Interviewer: The target is a TonB C-terminal domain-containing protein from Burkholderiales: MARLGAALALTLGACSTTAPPTPKPAPAPARPAAPVAPAPSAGALPAPEAPRTLAGLRLQAARRLVAANPGMTYSGEVPEPLLAIPVLEVELNADGSVRRIEVLREPRQAKDTIQLSIDAVRRAAPFGDVSKLPRPWKFTETFLFRDDRKFKPRTLDS

The starting nanobody, numbered sequentially along its chain, is: QLQLQESGPGLVKPSETLSLTCTVSGGSEIFIISDWGWIRQPPGKGLEWIGHIFVFMPAEYNPSLENRVTISVDTSKNQFSLKLSSVTAADTAVYYCARVRGRSLVFDHRGQGTLVTVSS

The predicted pose of the binder on its target:
């Protein structure tokens, strides 16, 4: 059998079929395979800055919620009535990654918006290095859901 | 329809704590999505911002008062309150509760106001 453990002969197939024996031409992409739901591409969301105040953290977190969740947010006036208004408290590790999410308010209807909010927070993480801010490292956000299940962070409603 | 009503004692002795409550009618949704604030007008003077609070967030206060002022919220009653400790005659004023709009601290609805007199 010409396929002897010269297995290496197989090298033919591998080397000649895929790429020449040159360096890997396709550099590894950014880390795409997170265990969580697919995130936006790395080019869509710049690395977060370290917030200087807790109010700055809250504002940056709200902007990241919008940027990381395209097609799931709206701008403009908040309608009345709203579909649901879940409220989350997001506790952070020092590097701005999510440590814990607590539901501070459950809506009376459309309770699936709770999980939609949680998923949106996880897509927007990390929220910036908070190691220089006073503890506890956390922020709250109120999610103003429309009937189409798009939300606006209350922090960005002016 | 949104309405705000101040309540509390109109007379407070010096060194004691001024305590006011604002009751918001218009439903629990508007209460939890809005910022709520206190302002006052001493006799013959302009309006002075005391502080404001968004439900589920820490309050923000006028730095000149922050050592003596607490604003708190009771979501079960759609109420928010003001406590101002160690009052003097300089704290005599008409006190208003109001809804605060956005980060610019614009007050777009306020109560009728309540006069609080600090006097022996």
């Amino acid at each position: 059998m010409a396929r002897l453990g010269a297995a290496l002969a197989l090298t033919l197939g591998a080397c000649s079929t895929t790429a020449p024996p040159t360096p890997k031409p396709a550099p590894a992409p950014a880390r795409p395979a997170a265990p969580v739901a697919p995130a936006p591409s790395a080019g869509a969301l710049p690395a977060p800055e370290a917030p200087r105040t807790l109010a700055g953290l809250r504002l940056q977190a709200a902007r990241r919620l919008v940027a990381a969740n395209p097609g799931m947010t709206y701008s403009g006036e908040v309608p009345e009535p709203l579909l649901a208004i879940p409220v989350l408290e997001v506790e952070l590790n020092a590097d701005g990654s999510v440590r814990r999410i607590e539901v501070l308010r459950e809506p009376r209807q459309a309770k699936d918006t709770i999980q939609l909010s949680i998923d949106a927070v996880r897509r927007a993480a990390p929220f910036g290095d908070v190691s220089k801010l006073p503890r506890p490292w956390k922020f709250t956000e109120t999610f103003l859901f429309r009937d189409d299940r798009k939300f606006k962070p209350r922090t960005l409603d002016s | 329809q949104l309405q705000l009503q101040e309540s509390g004692p109109g007379l407070v002795k010096p060194s004691e704590t001024l305590s006011l409550t604002c009751t918001v009618s218009g439903g629990s949704e508007i209460f939890i999505i809005s910022d709520w604030g206190w302002i006052r007008q001493p006799p013959g003077k302009g309006l002075e911002w005391i502080g404001h609070i968004f439900v589920f967030m820490p309050a923000e206060y006028n730095p000149s008062l922050e050592n003596r002022v607490t604003i708190s919220v009771d979501t079960s009653k759609n109420q928010f309150s003001l406590k101002l400790s160690s009052v003097t005659a300089a704290d005599t004023a008409v006190y208003y509760c109001a809804r605060v709009r956005g980060r610019s601290l614009v007050f777009d609805h306020r109560g009728q106001g309540t006069l609080v007199t600090v006097s022996s």

Designer: Every structure and binding outcome here is a prediction, with no measurement behind it.

Interviewer: If you try Ser34→Tyr in the binder's CDR1, what do you anticipate?

Designer: A large decline in predicted binding. Serine only grazes target Arg154, and with tyrosine no reliable pose emerges. The ring may be too bulky here.

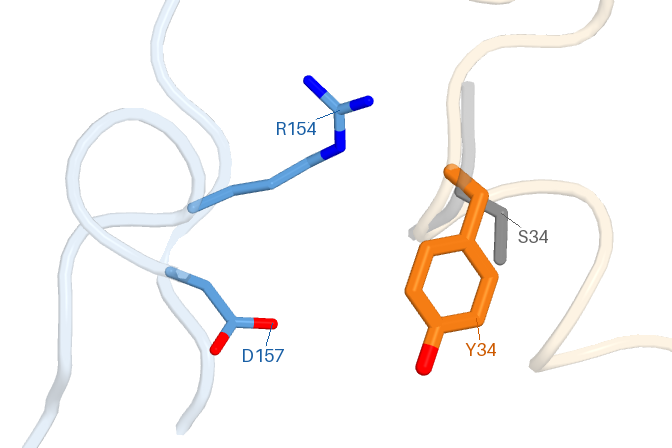
Ser34→Tyr near target Arg154 and Asp157, with the old side chain gray, the new one orange and target residues blue. Throughout, dashed lines are the polar contacts of just the one model drawn; the text counts only contacts that most of the models share.

Interviewer: Is Met57→Gly, in CDR2, going to bind worse?

Designer: No, it is predicted to bind better, and becomes the template for further mutations. Methionine's packing against target Arg58 mostly disappears and the binder shifts. Its Glu29 gains a hydrogen bond to the backbone of target Leu82, while its Phe56 leaves target Leu104. The repositioning may explain the gain.

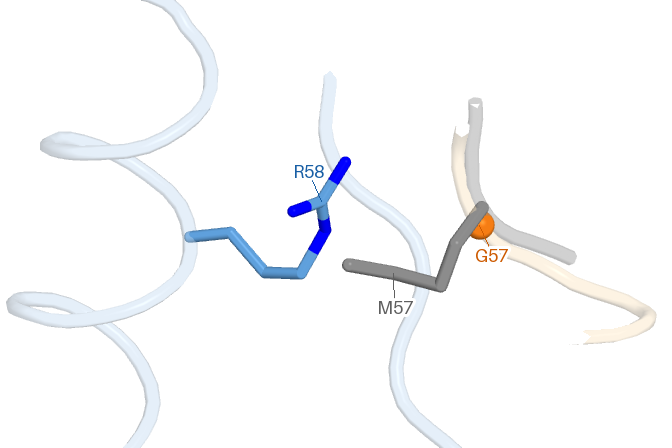
Met57→Gly near target Arg58, with the old binder laid onto the new pose.

Interviewer: True or false: Phe56→Tyr with Val106→Thr binds about as well as the template?

Designer: False; predicted binding improves, and both carry forward. Tyr56 keeps phenylalanine's contact with target Val87 and backbone hydrogen bond to target Thr140, adding the target's strand residues Leu104 and Arg105. The pose shifts, taking binder Ile32 off target Ile85. Position 106, in CDR3, makes no lasting contact either way, so tyrosine is the likelier contributor, though neither mutation is isolated.

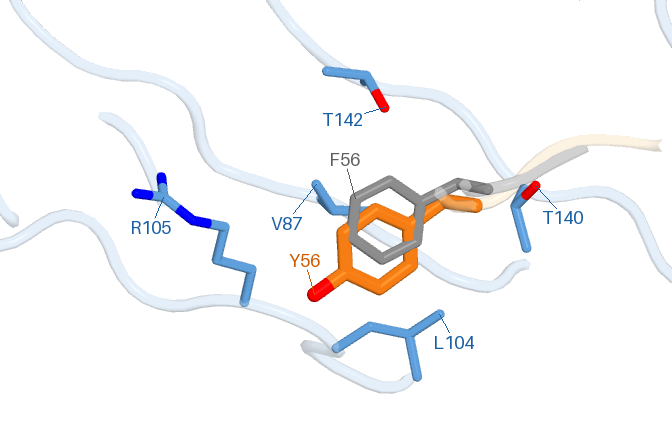
Phe56→Tyr among target Val87, Leu104, Arg105 and Thr140.

Interviewer: Should Ser34→Tyr with Tyr56→Lys count as a gain-of-binding variant?

Designer: No, it is expected to lose heavily, and has no dependable pose. Tyrosine again replaces the small serine beside target Arg154, while lysine replaces a ring resting on target Val87, Leu104 and Arg105. Ser34→Tyr is damaging alone, so lysine's share is unclear.

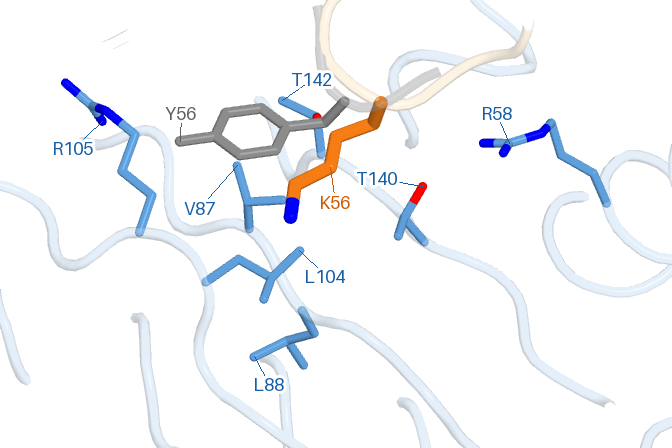
Tyr56→Lys laid onto the earlier pose, near target Val87, Leu104 and Arg105.

Interviewer: Is going back with Gly57→Met an upgrade?

Designer: No, a predicted downgrade. Methionine leans on target Arg58, which glycine hardly reaches, but the binder shifts. Its Ile33 loses target Leu144 and its Tyr56 loses target Arg105, apparently a poor trade.

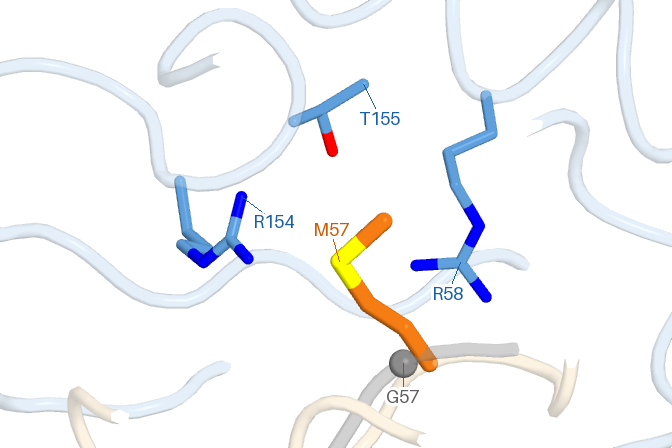
Gly57→Met near target Arg58 and Arg154, with the old binder laid onto the new pose.

Interviewer: Rate Glu29→Ile in CDR1: helps, hurts or neutral?

Designer: It hurts predicted binding badly. Glutamate lies against Ile85 in a target loop, which might seem to invite a hydrophobic partner, yet the variant cannot be placed with confidence. This spot may need polarity as well as packing.

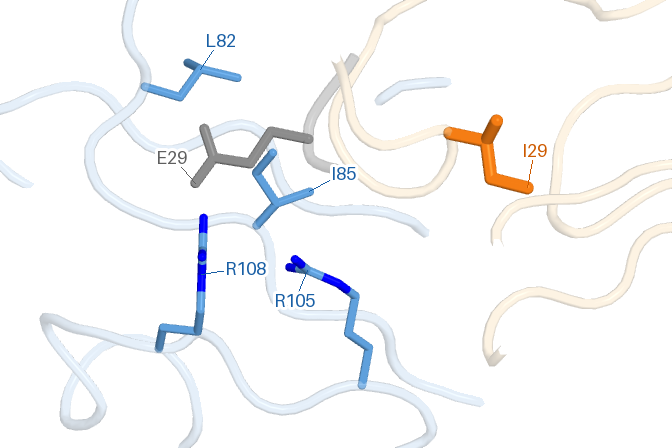
Glu29→Ile laid onto the earlier pose, near target Leu82 and Ile85.

Interviewer: What do you anticipate from Ser28→Gln with Glu29→Lys?

Designer: A steep decline in computed binding. Ser28 skims target Arg105 and Arg108, and glutamine skims only the former. Lys29 keeps the contact with target Ile85 and hydrogen-bonds to the target's Leu82 backbone, so the contacts don't explain the loss. Repulsion from those arginines is one possibility.

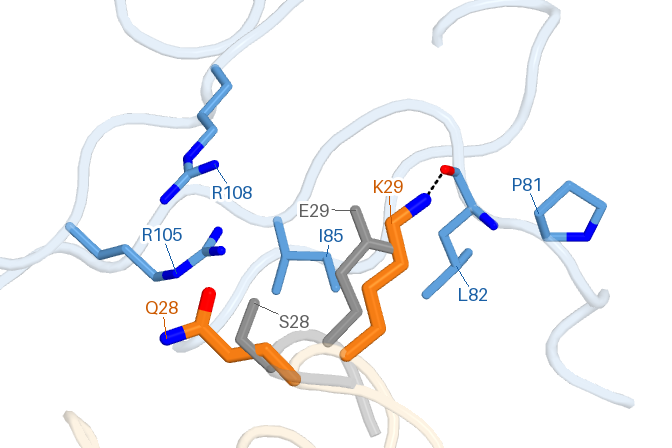
Glu29→Lys and Ser28→Gln near target Leu82, Ile85, Arg105 and Arg108.

Interviewer: Will a variant combining Ile32→Val, Ile33→Glu and Tyr56→Phe bind worse?

Designer: Yes, far worse in the prediction, and in a different pose. Ile33 nestles against target Ile85 and Leu144, with a backbone hydrogen bond to target Arg154. Glutamate instead forms a salt bridge with target Arg58 and a hydrogen bond to target Thr140. Binder positions 32 and 56 both abandon their partners around target Arg105 for Arg154. A charge at a hydrophobic anchor may drive the rearrangement, but the mutations can't be separated.

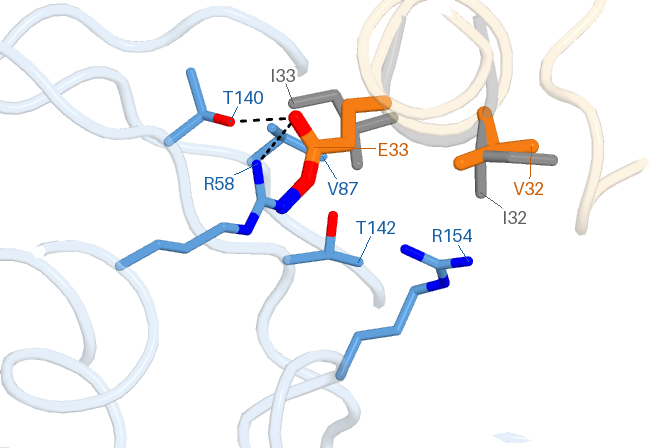
Ile33→Glu and Ile32→Val near target Arg58, Thr140 and Arg154, with the old binder laid onto the new pose.

Interviewer: True or false: Ile32→Leu with Gly102→Leu leaves binding about equal?

Designer: False; modelled binding is worse. Leu32 meets target Arg105 as isoleucine does, CDR3 position 102 loses its faint touch on target Ser158, and the pose shifts. The contacts offer no clear cause.

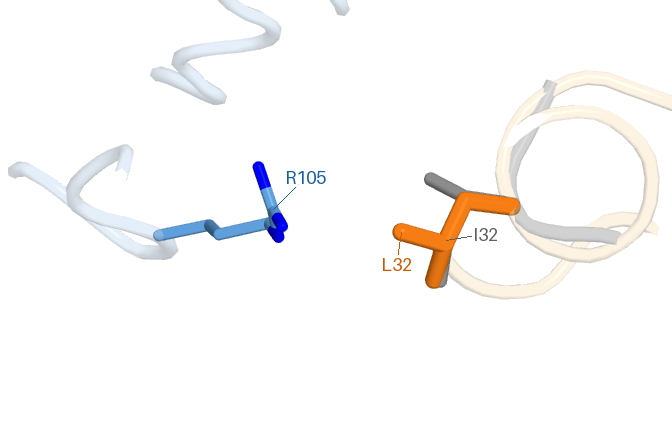
Ile32→Leu beside target Arg105, with the old binder laid onto the new pose.

Interviewer: Do Glu29→Asp, Phe54→Glu and Gly57→Met together make a gain-of-binding variant?

Designer: Yes, it gains predicted binding and becomes the template. In CDR2, Phe54 simply rests against target Arg154. Glutamate keeps that packing and forms salt bridges with both Arg58 and Arg154, on the target's helices. Asp29 stays against target Ile85 and hydrogen-bonds to the target's Leu82 backbone. Position 57 goes from brushing target Arg58 to lying on target Thr140, while binder Tyr56 loses its backbone hydrogen bond to that threonine.

Charge pairing is a plausible reason, though no mutation is isolated. Methionine alone is unfavorable in the previous template, so its effect may depend on its neighbors.

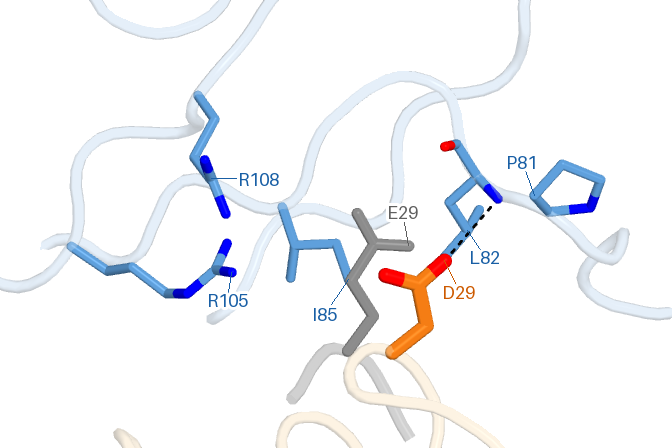
Glu29→Asp near target Leu82, Ile85, Arg105 and Arg108.

Interviewer: Is Asp29→Val with Glu54→Tyr and Tyr56→Gln an upgrade?

Designer: No, a severe predicted downgrade, without a convincing pose. It removes the aspartate beside target Leu82, the charge bridging target Arg58 and Arg154, and the ring covering target Val87, Leu104 and Arg105. Any of these could matter.

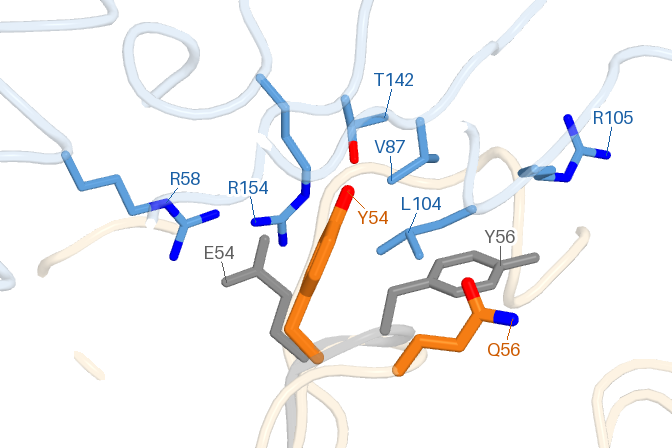
Tyr56→Gln and Glu54→Tyr laid onto the earlier pose, near target Arg58, Val87, Arg105 and Arg154.

Interviewer: How do you rate Asp29→Ile with Glu60→Thr?

Designer: It hurts greatly in the prediction, leaving the pose uncertain. Glu60, in CDR2, has no stable partner to lose, whereas isoleucine cannot reproduce aspartate's hydrogen bond to target Leu82. Given Glu29→Ile, I suspect position 29.

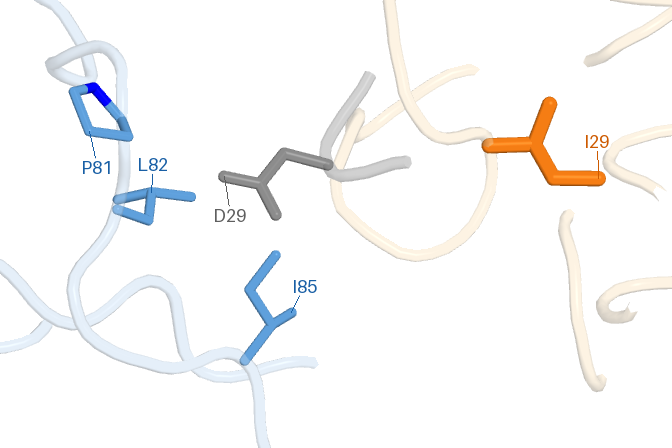
Asp29→Ile laid onto the earlier pose, near target Pro81, Leu82 and Ile85.

Interviewer: What would you expect from Asp29→Leu with Ile33→Met?

Designer: A sharp decline in predicted binding, with no trustworthy pose. Leucine's side chain cannot hydrogen-bond to target Leu82 either, and flexible methionine may fit target Ile85 and Leu144 less snugly than branched isoleucine.

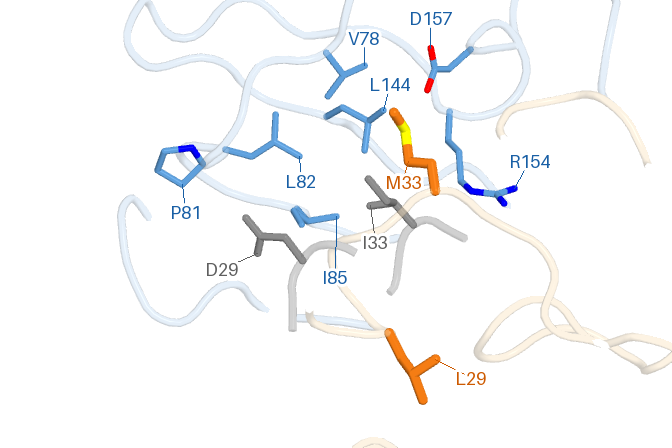
Ile33→Met and Asp29→Leu laid onto the earlier pose, near target Leu82, Ile85 and Leu144.

Interviewer: Is Ile33→Lys alone going to bind worse?

Designer: Yes, it is computed to be far worse. Lysine preserves the backbone hydrogen bond to target Arg154 and finds a salt bridge with target Glu80, but gives up target Ile85 and Leu144. The new charge pair apparently cannot replace that hydrophobic packing.

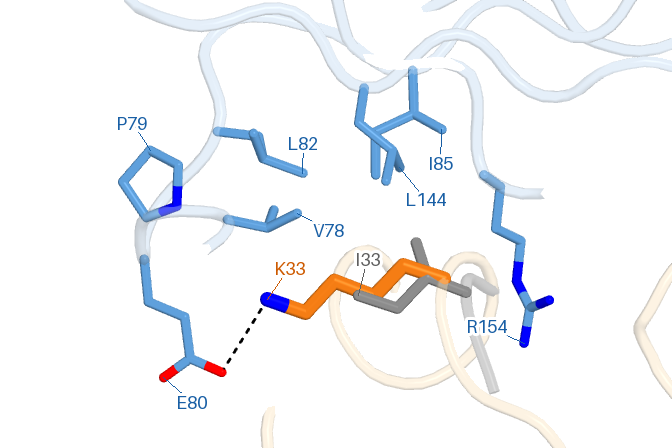
Ile33→Lys among target Glu80, Ile85, Leu144 and Arg154.

Interviewer: True or false: Met57→Gln with Thr106→Val matches the template?

Designer: False; predicted binding is much worse. The binder adopts another pose, with position 57 trading its packing on target Thr140 for a hydrogen bond to the target's Leu82 backbone. Neither residue at 106 holds a contact, which points toward glutamine without proving it responsible.

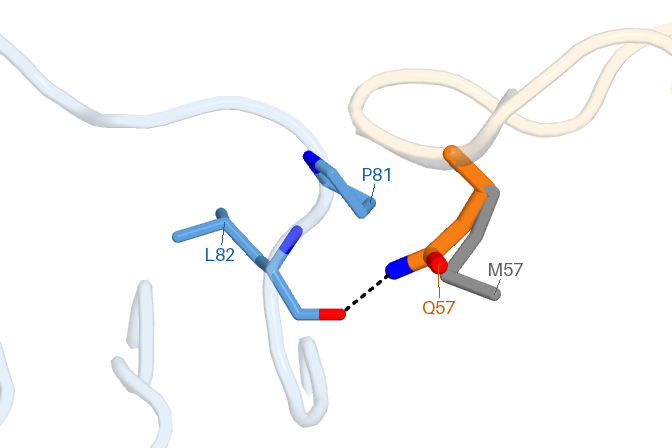
Met57→Gln near target Pro81 and Leu82, with the old binder laid onto the new pose.

Interviewer: Should Ile32→Trp with Asp35→Trp and Arg103→Ile be considered a gain?

Designer: No, it loses a great deal of modelled binding. In CDR1, Asp35's salt bridge with target Arg154 gives way to simple packing. Trp32 stays on target Arg105, but the pose shifts, and backbone hydrogen bonding to target Arg154 passes from binder Ile33 to binder Trp32 and Val55. Position 103 in CDR3, previously without a steady partner, just reaches target Thr155. Lost charge and added bulk may both contribute.

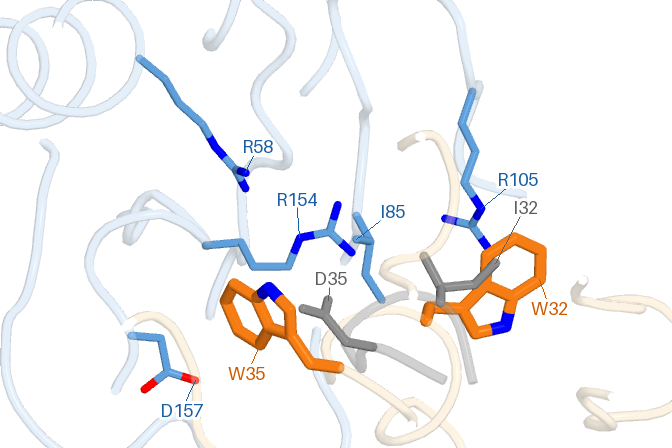
Ile32→Trp and Asp35→Trp near target Arg58, Ile85, Arg105 and Arg154.

Interviewer: Which design comes out best?

Designer: The one carrying Glu29→Asp, Phe54→Glu, Phe56→Tyr and Val106→Thr, with Met57 as at the start. It is predicted to bind far better than the starting nanobody, with moderate confidence in its interface. Its sequence is: QLQLQESGPGLVKPSETLSLTCTVSGGSDIFIISDWGWIRQPPGKGLEWIGHIEVYMPAEYNPSLENRVTISVDTSKNQFSLKLSSVTAADTAVYYCARVRGRSLTFDHRGQGTLVTVSS

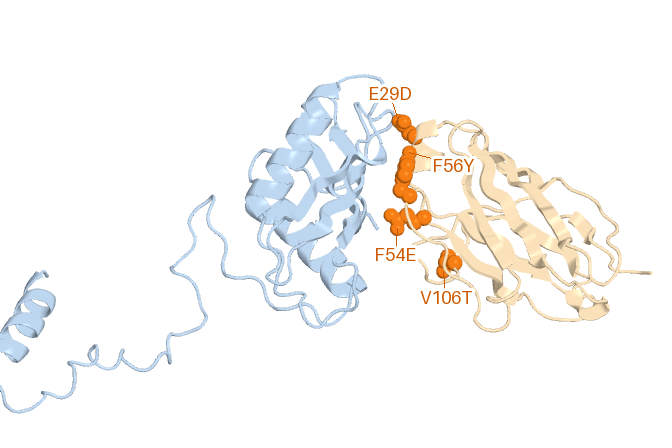
The final complex, with the target pale blue, the binder pale orange and side chains that differ from the start as orange spheres.

Interviewer: What does this target want from a binder?

Designer: The predictions favor acidic side chains alongside hydrophobic anchors. Binder Asp35 and Glu54 pair with target Arg154, and Glu54 also reaches target Arg58. Binder Asp29 supplies a short acid beside the target's Leu82 backbone. For packing, they favor Ile33 against target Ile85 and Leu144, Ile32 against target Arg105, and aromatic Tyr56 across target Val87, Leu104 and Arg105. Binder position 57 seems to depend on context, with glycine preferred alongside Phe54 and methionine accommodated alongside Glu54.

They disfavor hydrophobic residues at binder position 29, charges at 33 and tyrosine at 34. Lysine at 29, glutamine at 57 and tryptophans at 32 and 35 also look best avoided, though those appear only in combination with other mutations.